Shaping a minibinder against RadC

The target is the DNA repair protein RadC from a Bacteroidales bacterium, or possibly one domain of it.

Target sequence: MKISDMSEADRPREKLLRLGAESLGNAELIAVLLRSGRPGESAVEMAHRLLSLVGGRLTGLFECDSGYLASRPGVGTSRAAALVAAFELGRRFMLEAGDPQIALTNAQRVYQHMLPRLKGLTHEESWIILLDQKMQEIKTVKVSVGGRKATVMDKTLIVRKALEAGAQALVLVHNHPTGDPAPSRSDISETRLLQNACDACNLRLLDHIIIADEHFYSFVDEKKY

The starting binder is a 63-residue miniprotein: MKMTKEELKKKLRKYIEEDKEKGLVFSNSSPSYYKMLSELKNFEGNRYEFFALLFEVEEEVLK

Structure prediction before any mutation:
């Protein structure tokens, strides 16, 4: 391909292909996703404009919904969809790239492991991390989706999934979209009942972690057990 | 005075070996199981550390 055949919008794409993605700045990477600019504004200039809306921080841009992005001058639904899809792939990559061979031996490690799945949700989800006898993740399974509060834990489902996976231990994790990690009375009573069910089946409920954005509550750390 | 990891490890090994000598698999149906769980209250570490140590000892005894 001759250089004279390339548009200005293709220059970040060419740089990526020749030098690798690590050679590009954030605006250049975003410009690749935008594919092209518009009359009077290159894709790189458009990318800079989008970043400036959020103070230059990728996290701010990643939290924008598709409607907001699409309403920005020159972006439209097609470019907004491309950006949102790329952000979602990045989120999924972080989940898959987590090191399942690292032993989850304290609440902070559990929090960091689960945060990508639960950050930013507007509803409650409950998950279990199923662990082997080396405290390493066998798998992580969603066990309920509810409204703003996860008030019912299906203990039969949880135990069944743990036994089917051959787990020796598990950690219960859920989020509070409100940003307050404190457990409700229901959270406390349901955790005790799950612990009893696990003990009866030779499973170890190691902890219950409640994630609220950059904060978490651990029943172990707070000596609720 | 709460037990250290080394003190707990010795107790856990004793419980598991007692079951093994009786021909029992260490489980919630064996006589030493709930005695073993009660040691958590006497241990200086937390629940994560307790079960990590228990699993380590189980592996050592059963190999």
């Amino acid at each position: 391909m001759k250089i004279s055949d390339m548009s200005e919008a293709d220059r970040p794409r060419e740089k990526l292909l020749r030098l690798g993605a690590e050679s590009l700045g954030n605006a250049e990477l975003i410009a690749v996703l935008l594919r092209s600019g518009r009359p009077g504004e290159s894709a790189v200039e458009m990318a800079h404009r989008l970043l400036s809306l959020v103070g230059g921080r990728l996290t701010g841009l990643f939290e924008c919904d598709s409607g907001y992005l699409a309403s920005r001058p020159g972006v439209g639904t097609s470019r907004a969809a491309a950006l949102v899809a790329a952000f979602e792939l990045g989120r999924r990559f972080m989940l898959e790239a987590g090191d399942p061979q690292i032993a989850l031996t304290n609440a902070q490690r559990v929090y960091q492991h689960m945060l990508p799945r639960l950050k930013g949700l507007t509803h409650e989800e409950s998950w279990i991390i199923l662990l082997d006898q080396k405290m390493q993740e066998i798998k992580t399974v969603k066990v309920s989706v509810g409204g703003r509060k996860a008030t019912v834990m299906d203990k039969t489902l949880i135990v069944r999934k743990a036994l089917e996976a051959g787990a020796q231990a598990l950690v219960l994790v859920h989020n509070h979209p409100t940003g307050d990690p404190a457990p409700s009375r229901s959270d406390i009573s349901e955790t005790r009942l799950l612990q009893n069910a696990c003990d009866a089946c030779n499973l170890r409920l190691l902890d219950h972690i409640i994630i609220a954005d950059e904060h978490f509550y651990s029943f172990v750390d707070e000596k609720k057990y | 005075m709460k037990m250290t990891k080394e003190e707990l490890k010795k107790k856990l090994r004793k419980y598991i070996e007692e079951d093994k000598e009786k021909g029992l698999v260490f489980s919630n149906s064996s006589p030493s199981y709930y005695k073993m769980l009660s040691e958590l209250k006497n241990f200086e570490g937390n629940r994560y550390e307790f079960f990590a140590l228990l699993f380590e000892v189980e592996e050592e005894v059963l190999k």

The site spans strands carrying Gln168, Ala169, Arg204, Leu206 and Asp207, along with neighboring loops and short stretches of helix. Throughout, residues numbered above 100 are the target's, and the rest are the binder's. The binder meets the site with its third helix, Tyr33 on its second helix, and the loop residues Asn28 and Asn46.

All structures and changes in binding here are computed, not measured. Each mutant is made from the best design so far, the incumbent, and compared with it.

What do N28V and F55A do to the starting design? Asn28 hydrogen-bonds to Ala200 and Asn202, while Phe55 rests against Gln133, Met135, Gln168, Ala169 and Arg204.

Result: A large predicted loss, so the starting design stays. Val28 still touches Asn202 but makes neither hydrogen bond, and Ala55 only grazes Gln133 and Met135. Losing a broad aromatic surface probably hurts, though its cost cannot be separated from that of the lost bonds.

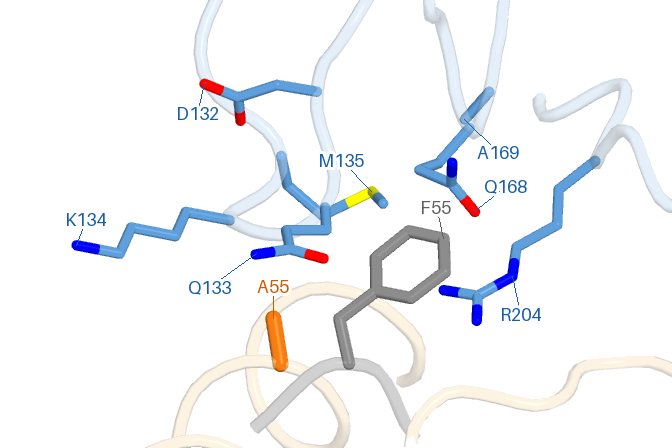
F55A near the target's Gln133, Met135, Gln168, Ala169 and Arg204, with the old side chain gray, the new one orange and target residues blue. Here and below, any dashes link polar atoms that lie close in one sampled model; only those that persist from model to model count as bonds in the text.

How about L12I, S27T, Y34K and E59R? Leu12 has no lasting target contact, and Ser27, Tyr34 and Glu59 just brush Asn202, Asp199 and Gln133, respectively.

Result: This mutant is predicted to bind better and becomes the incumbent. Arg59 lies along Gln133 and Lys134 and hydrogen-bonds to the Gln133 backbone. Thr27 settles against Asn202, while Ile12 and Lys34 stay clear of the target. Asn28 also trades its bond to Ala200 for bonds to Asp199 and the Leu203 backbone. Arginine's long reach and ability to donate hydrogen bonds plausibly help, but the mutations share the credit.

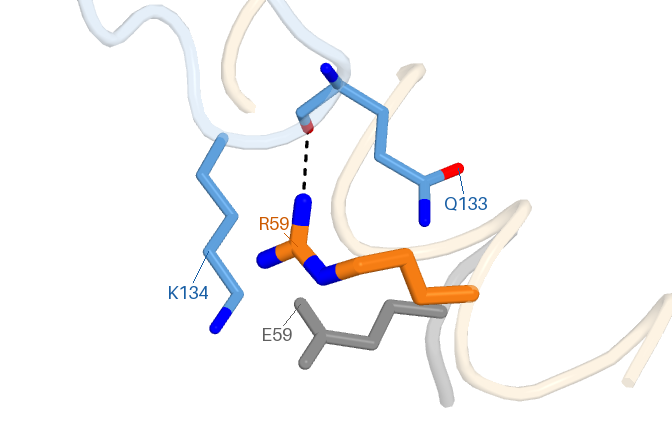
E59R beside the target's Gln133 and Lys134.

Do L24K and F26M matter? Both change binder loop residues that have no steady contact with RadC.

Result: Predicted binding is essentially unchanged, and the incumbent stays. Neither new side chain engages the target, which likely explains the tolerance. Tyr33 loses its hydrogen bond to Arg204 at no evident cost.

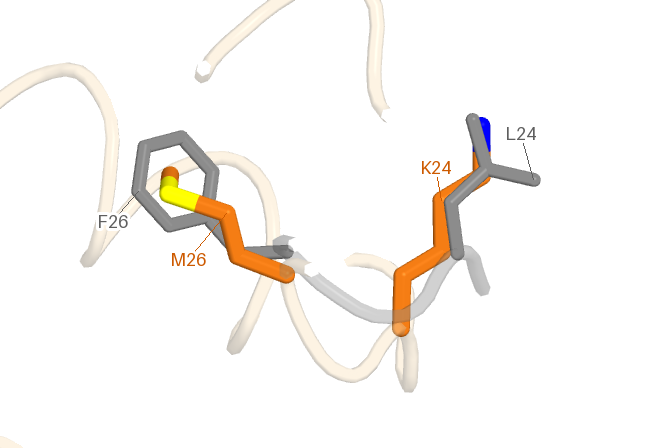
L24K and F26M, with no target residue close enough to be drawn.

What happens with N28L, L54A and F55V? Asn28 now hydrogen-bonds to Asp199, Asn202, Leu203 and Arg204. Leu54 skims Arg204, and Phe55 covers its patch around Met135 and Ala169.

Result: The mutant is predicted to bind far more weakly and is dropped. It has no reliable modelled position on the target, so its contacts cannot be read. Leucine's side chain cannot hydrogen-bond, and valine is much smaller than phenylalanine. As in the first mutant, either change could be responsible.

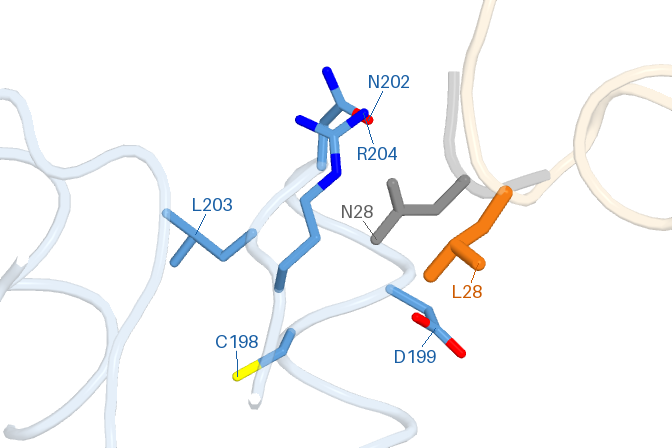
N28L laid onto the earlier design's pose, near the target's Asp199, Asn202, Leu203 and Arg204.

Where do Y48F and R59N lead? Tyr48 nestles among Thr105, Asn106, Ala107, Val110 and Val220 and hydrogen-bonds to Asp207. Arg59 holds the Gln133 backbone.

Result: The predicted effect is negative, and the incumbent stands. Phe48 stays in the pocket, adding contact with Met135, Val171 and Leu206, but has no hydroxyl to offer Asp207. The shorter Asn59 hardly reaches Gln133. The missing hydrogen bonds are a likely cause, in unknown proportions.

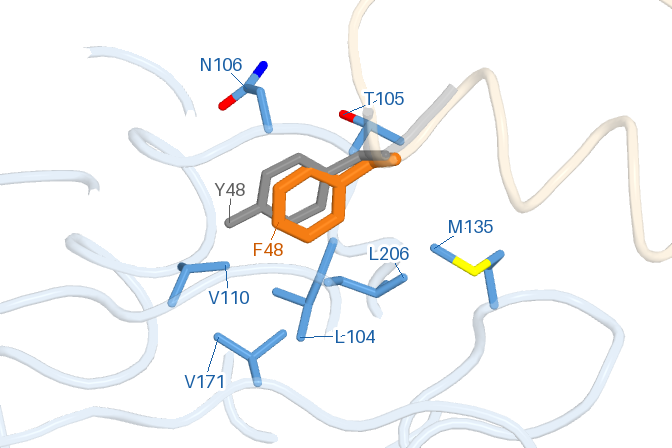
Y48F among the target's Thr105, Asn106, Val110, Met135, Val171 and Leu206.

What of N28H, F51Y and R59E? Asn28 bonds to the stretch from Asp199 to Arg204, Phe51 lies on Arg204 and Leu206, and Arg59 meets Gln133 and Lys134.

Result: There is no clear predicted change, so nothing is carried forward. His28 hydrogen-bonds to Gln195 and Asp199. Tyr51 touches Met135 and Leu206 and bonds to the Leu206 backbone, while Arg47 loses its bonds to the target backbone. Glu59 falls out of contact. New polar contacts may be offsetting the lost ones.

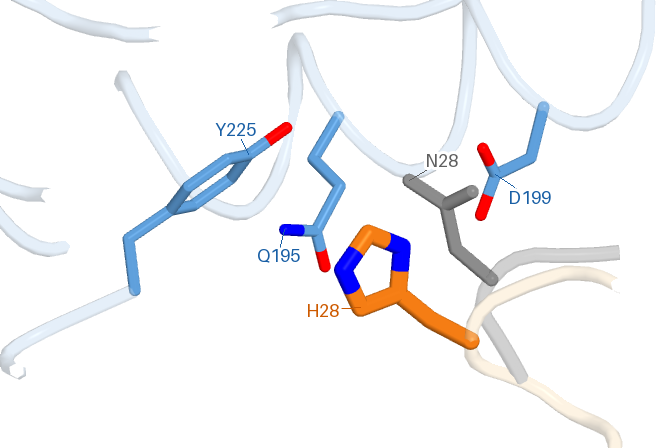
N28H, with the old binder laid onto the new pose, near the target's Gln195, Asp199 and Tyr225.

How does T27F fare alongside R59E? Thr27 leans on Asn202, and Arg59 has its bond to the Gln133 backbone.

Result: The pair is predicted to weaken binding and is set aside. Phe27 touches Asn202 much as threonine did, while Glu59 again loses the target. Glutamate cannot donate a hydrogen bond to a backbone carbonyl, and here no new contact compensates. The bulkier loop residue may also contribute.

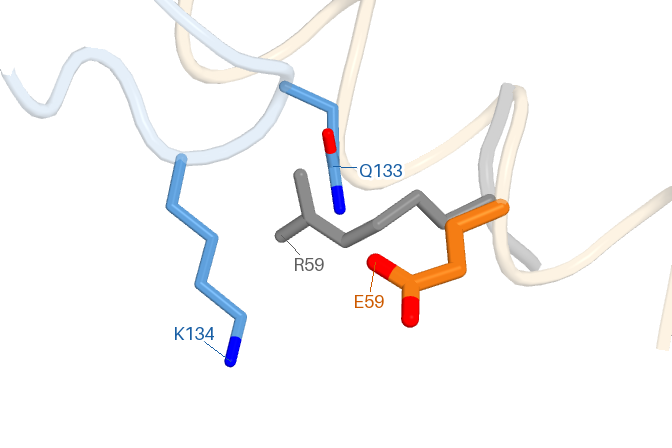
R59E beside the target's Gln133 and Lys134.

What follows from R47E, A52G and L54F? Arg47 bonds to the backbone of Leu205 and Leu206 and touches Val220 and Tyr225. Ala52 is only lightly in contact with Met135, as is Leu54 with Arg204.

Result: A predicted gain makes this the incumbent. Glu47 forms a salt bridge with Arg204 and still touches Val220. Gly52 grazes Met135, and Phe54 has no steady contact. Tyr48 shifts from Val220 to Leu206, and Arg204 gives up its bonds to Asn28 and Tyr33. Pairing opposite charges is an appealing explanation, but it is not isolated here.

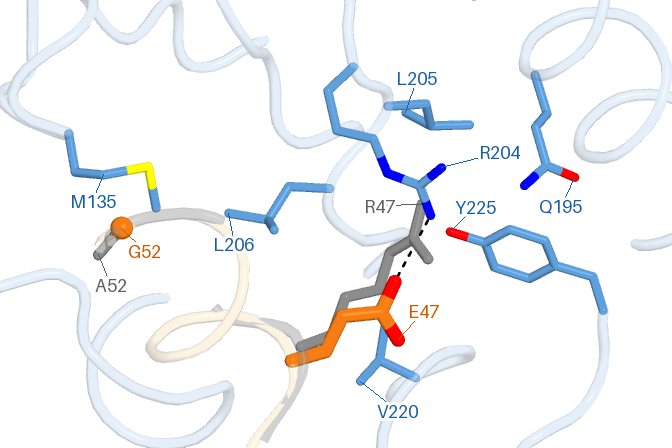
R47E and A52G, with the target's Met135, Arg204, Leu205, Leu206, Val220 and Tyr225.

And E47R with G52Y? Glu47 holds the salt bridge to Arg204, while Gly52 sits at the edge of Met135.

Result: Binding is predicted to stay about level, so Glu47 and Gly52 remain. Arg47 recovers its backbone bonds and its contact with Tyr225, Tyr52 rests on Met135, and Phe54 and Phe55 meet Arg204. Either the salt bridge matters little or these contacts make up for it.

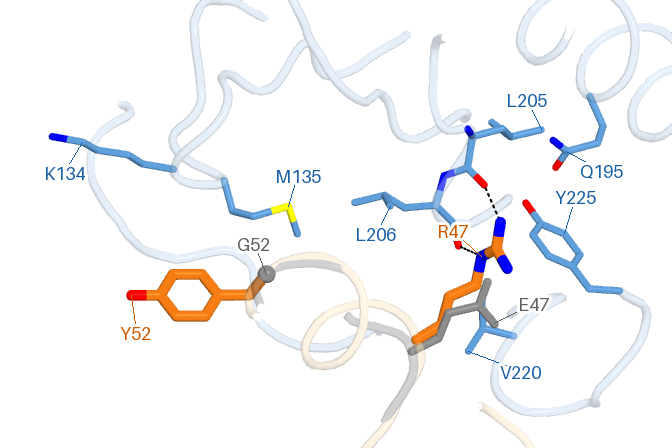
E47R and G52Y, with the target's Met135, Leu205, Leu206, Val220 and Tyr225.

What do S29T and G52P bring? The loop residue Ser29 brushes Asp199, and Gly52, in the third helix, brushes Met135.

Result: The mutant is predicted to bind more tightly and takes over as incumbent. Pro52 sits against Met135, while Thr29 only skims Asp199 and Ala200. Asn46 and Tyr48 regain Val220, though Asn46 loses a bond to the Thr105 backbone. The Glu47 salt bridge disappears too, so it seems dispensable. Proline often strains a helix, but here it may supply a compact nonpolar contact. Tyr52 also reached Met135 without a net gain, so that contact may not be the whole explanation.

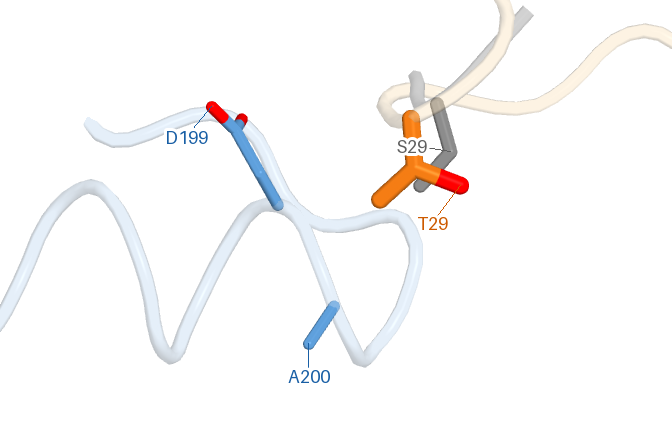
S29T near the target's Asp199 and Ala200.

What is the effect of F51Y and F55L? Phe51 lies on Arg204 and Leu206, and Phe55 spans Gln133, Met135, Gln168 and Ala169.

Result: The pair is predicted to weaken binding sharply and is not kept. Tyr51 leaves Leu206 for Met135 and Ala169, still touching Arg204, and bonds to the Gln168 backbone. Leu55 keeps only Gln133 and Met135. The new bond apparently cannot repay the nonpolar contact lost across these strands.

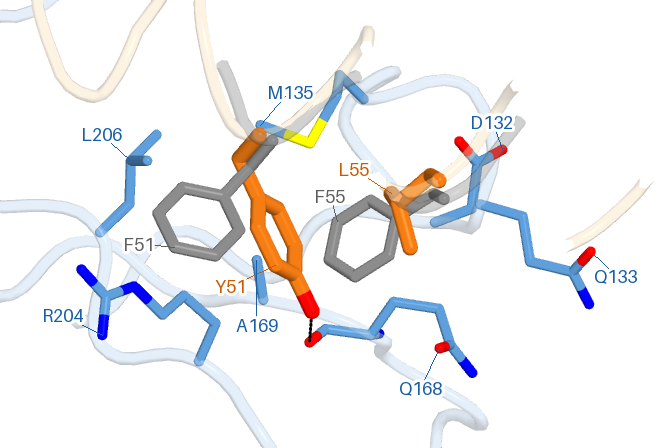
F55L and F51Y, with the target's Gln133, Met135, Gln168, Ala169, Arg204 and Leu206.

How do T27L, Y33N and F51V play out? Thr27 and Tyr33 now make only glancing contact with Asn202 and Arg204, respectively, while Phe51 sits on Arg204 and Leu206.

Result: The predicted effect is strongly negative, and the incumbent holds. The mutant's placement is too uncertain to give contacts. Shrinking Phe51 is the natural suspect, since it touched the target most, but the other mutations could disturb the binder's own shape.

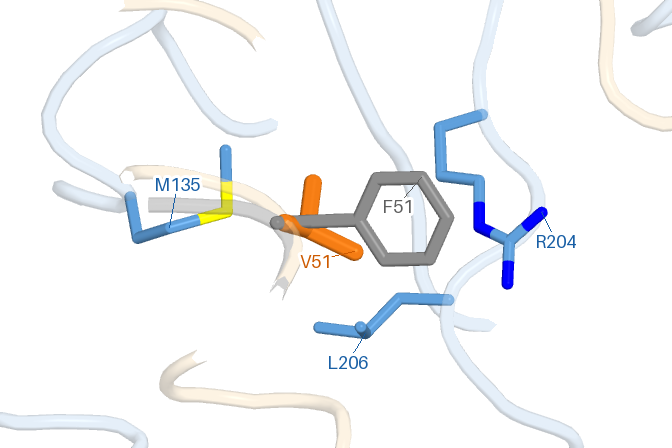
F51V near the target's Met135, Arg204 and Leu206.

What comes of L24K, T27I, E47Y and Y48K? Leu24 is away from the target, Thr27 grazes Asn202, and Glu47 touches Val220. Tyr48 fills the pocket by Val110 and Leu206, bonded to Asp207.

Result: This mutant is predicted to bind much worse, with no dependable docking arrangement, and is discarded. L24K was tolerated earlier, making it an unlikely cause. Lysine might in principle pair with Asp207, but it probably fills a partly nonpolar pocket less well than a ring.

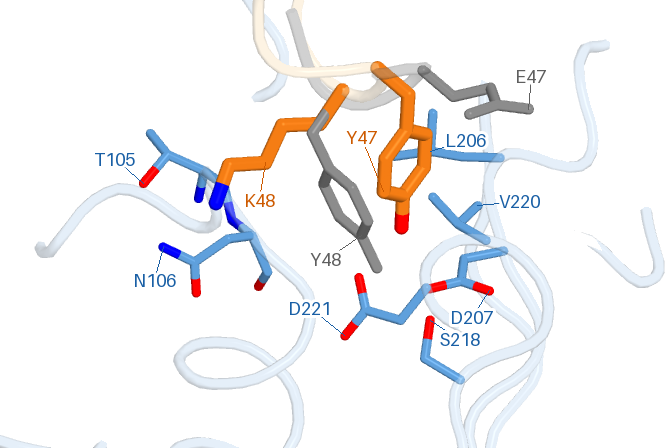
Y48K and E47Y laid onto the earlier design's pose, near the target's Thr105, Asn106, Leu206, Asp207 and Val220.

What about Y48Q, F51L and R59L? Tyr48 occupies its pocket, Phe51 covers Arg204 and Leu206, and Arg59 now simply rests against Gln133.

Result: The predicted loss is large, and the incumbent remains. No trustworthy complex emerges. Glutamine can hydrogen-bond and leucine is hydrophobic, but neither has a broad, flat face, so removing neighboring rings together may be too much.

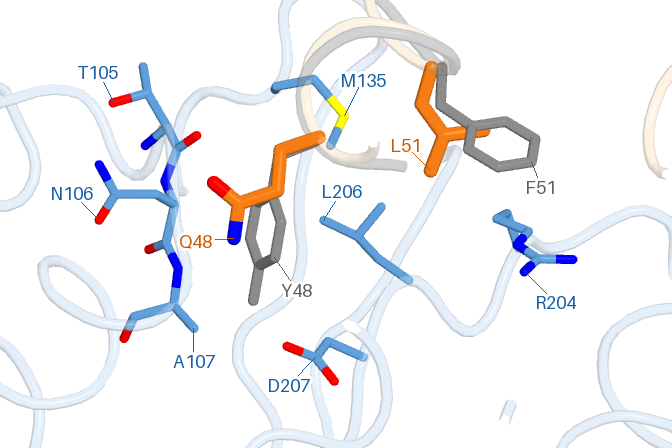
Y48Q and F51L laid onto the earlier design's pose, near the target's Thr105, Asn106, Met135, Arg204, Leu206 and Asp207.

How does the binder respond to Y33L, E47K, Y48R and F51Y? Tyr33 skims Arg204, Glu47 touches Val220, Tyr48 bonds to Asp207 in its pocket, and Phe51 lies on Arg204 and Leu206.

Result: Binding is predicted to be far weaker, so these are dropped too. The binder's position is again unresolved. Arg48 may suit the pocket poorly, and added positive charge near Arg204 could be unwelcome, although arginine alone at position 47 was tolerated in earlier designs.

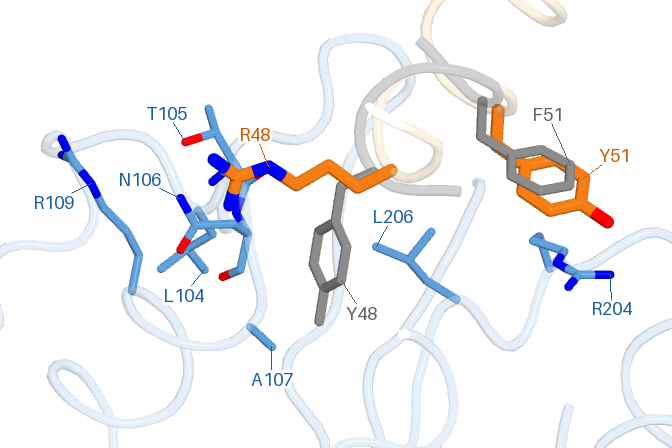
Y48R and F51Y laid onto the earlier design's pose, near the target's Thr105, Asn106, Arg109, Arg204 and Leu206.

What do L37Q and F51Y change? Leu37, on the second helix, brushes Arg204, and Phe51 contacts both Arg204 and Leu206.

Result: The mutant is predicted to bind worse, leaving the incumbent in place. Gln37 makes no steady contact. Tyr51 keeps the old neighbors and adds Met135, but forms no hydrogen bond with the target. Asn28 gains bonds to Asp199 and Arg204, while Phe55 loses Ala169. An unpaired hydroxyl may be costly, or glutamine may unsettle the binder; the contacts do not decide it.

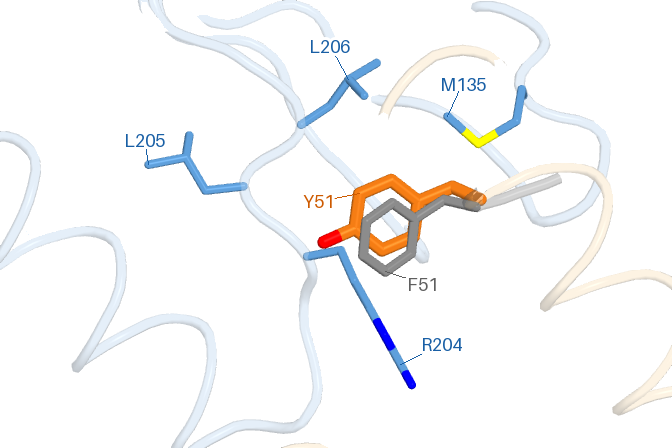
F51Y near the target's Met135, Arg204, Leu205 and Leu206.

The best design overall is the incumbent that took up S29T and G52P. It differs from the start by L12I, S27T, S29T, Y34K, R47E, A52P, L54F and E59R, and is predicted to bind far better, with a confidently modelled interface.

Final sequence: MKMTKEELKKKIRKYIEEDKEKGLVFTNTSPSYKKMLSELKNFEGNEYEFFPLFFEVEREVLK

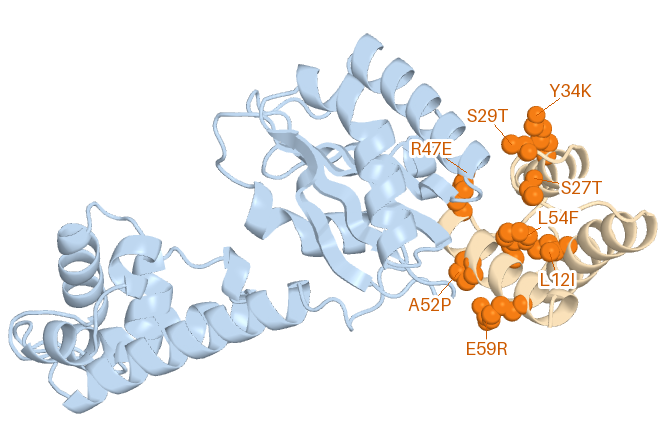
The whole final complex, with the target pale blue, the binder pale orange and the side chains that differ from the start as orange spheres.

So what does RadC want? The predictions favor a row of aromatic side chains along the binder's third helix. Tyr48 fills the pocket around Val110 and Leu206 and offers its hydroxyl to Asp207, Phe51 lies over Arg204 and Leu206, and Phe55 covers Gln133, Met135, Gln168 and Ala169. Around that core, they favor a hydrogen-bonding residue such as Asn28 facing Asp199 and Asn202, a compact Pro52 against Met135, and a long Arg59 reaching Gln133. Position 47, beside Val220, accepts glutamate or arginine.

The predictions disfavor giving up any of those rings: every mutant that did so brought a large predicted loss. They also lean against a nonpolar residue at position 28 and against removing the Tyr48 hydroxyl, and tyrosine at position 51 never comes with a gain. Because the mutations always came in groups, these preferences are inferences from recurring patterns.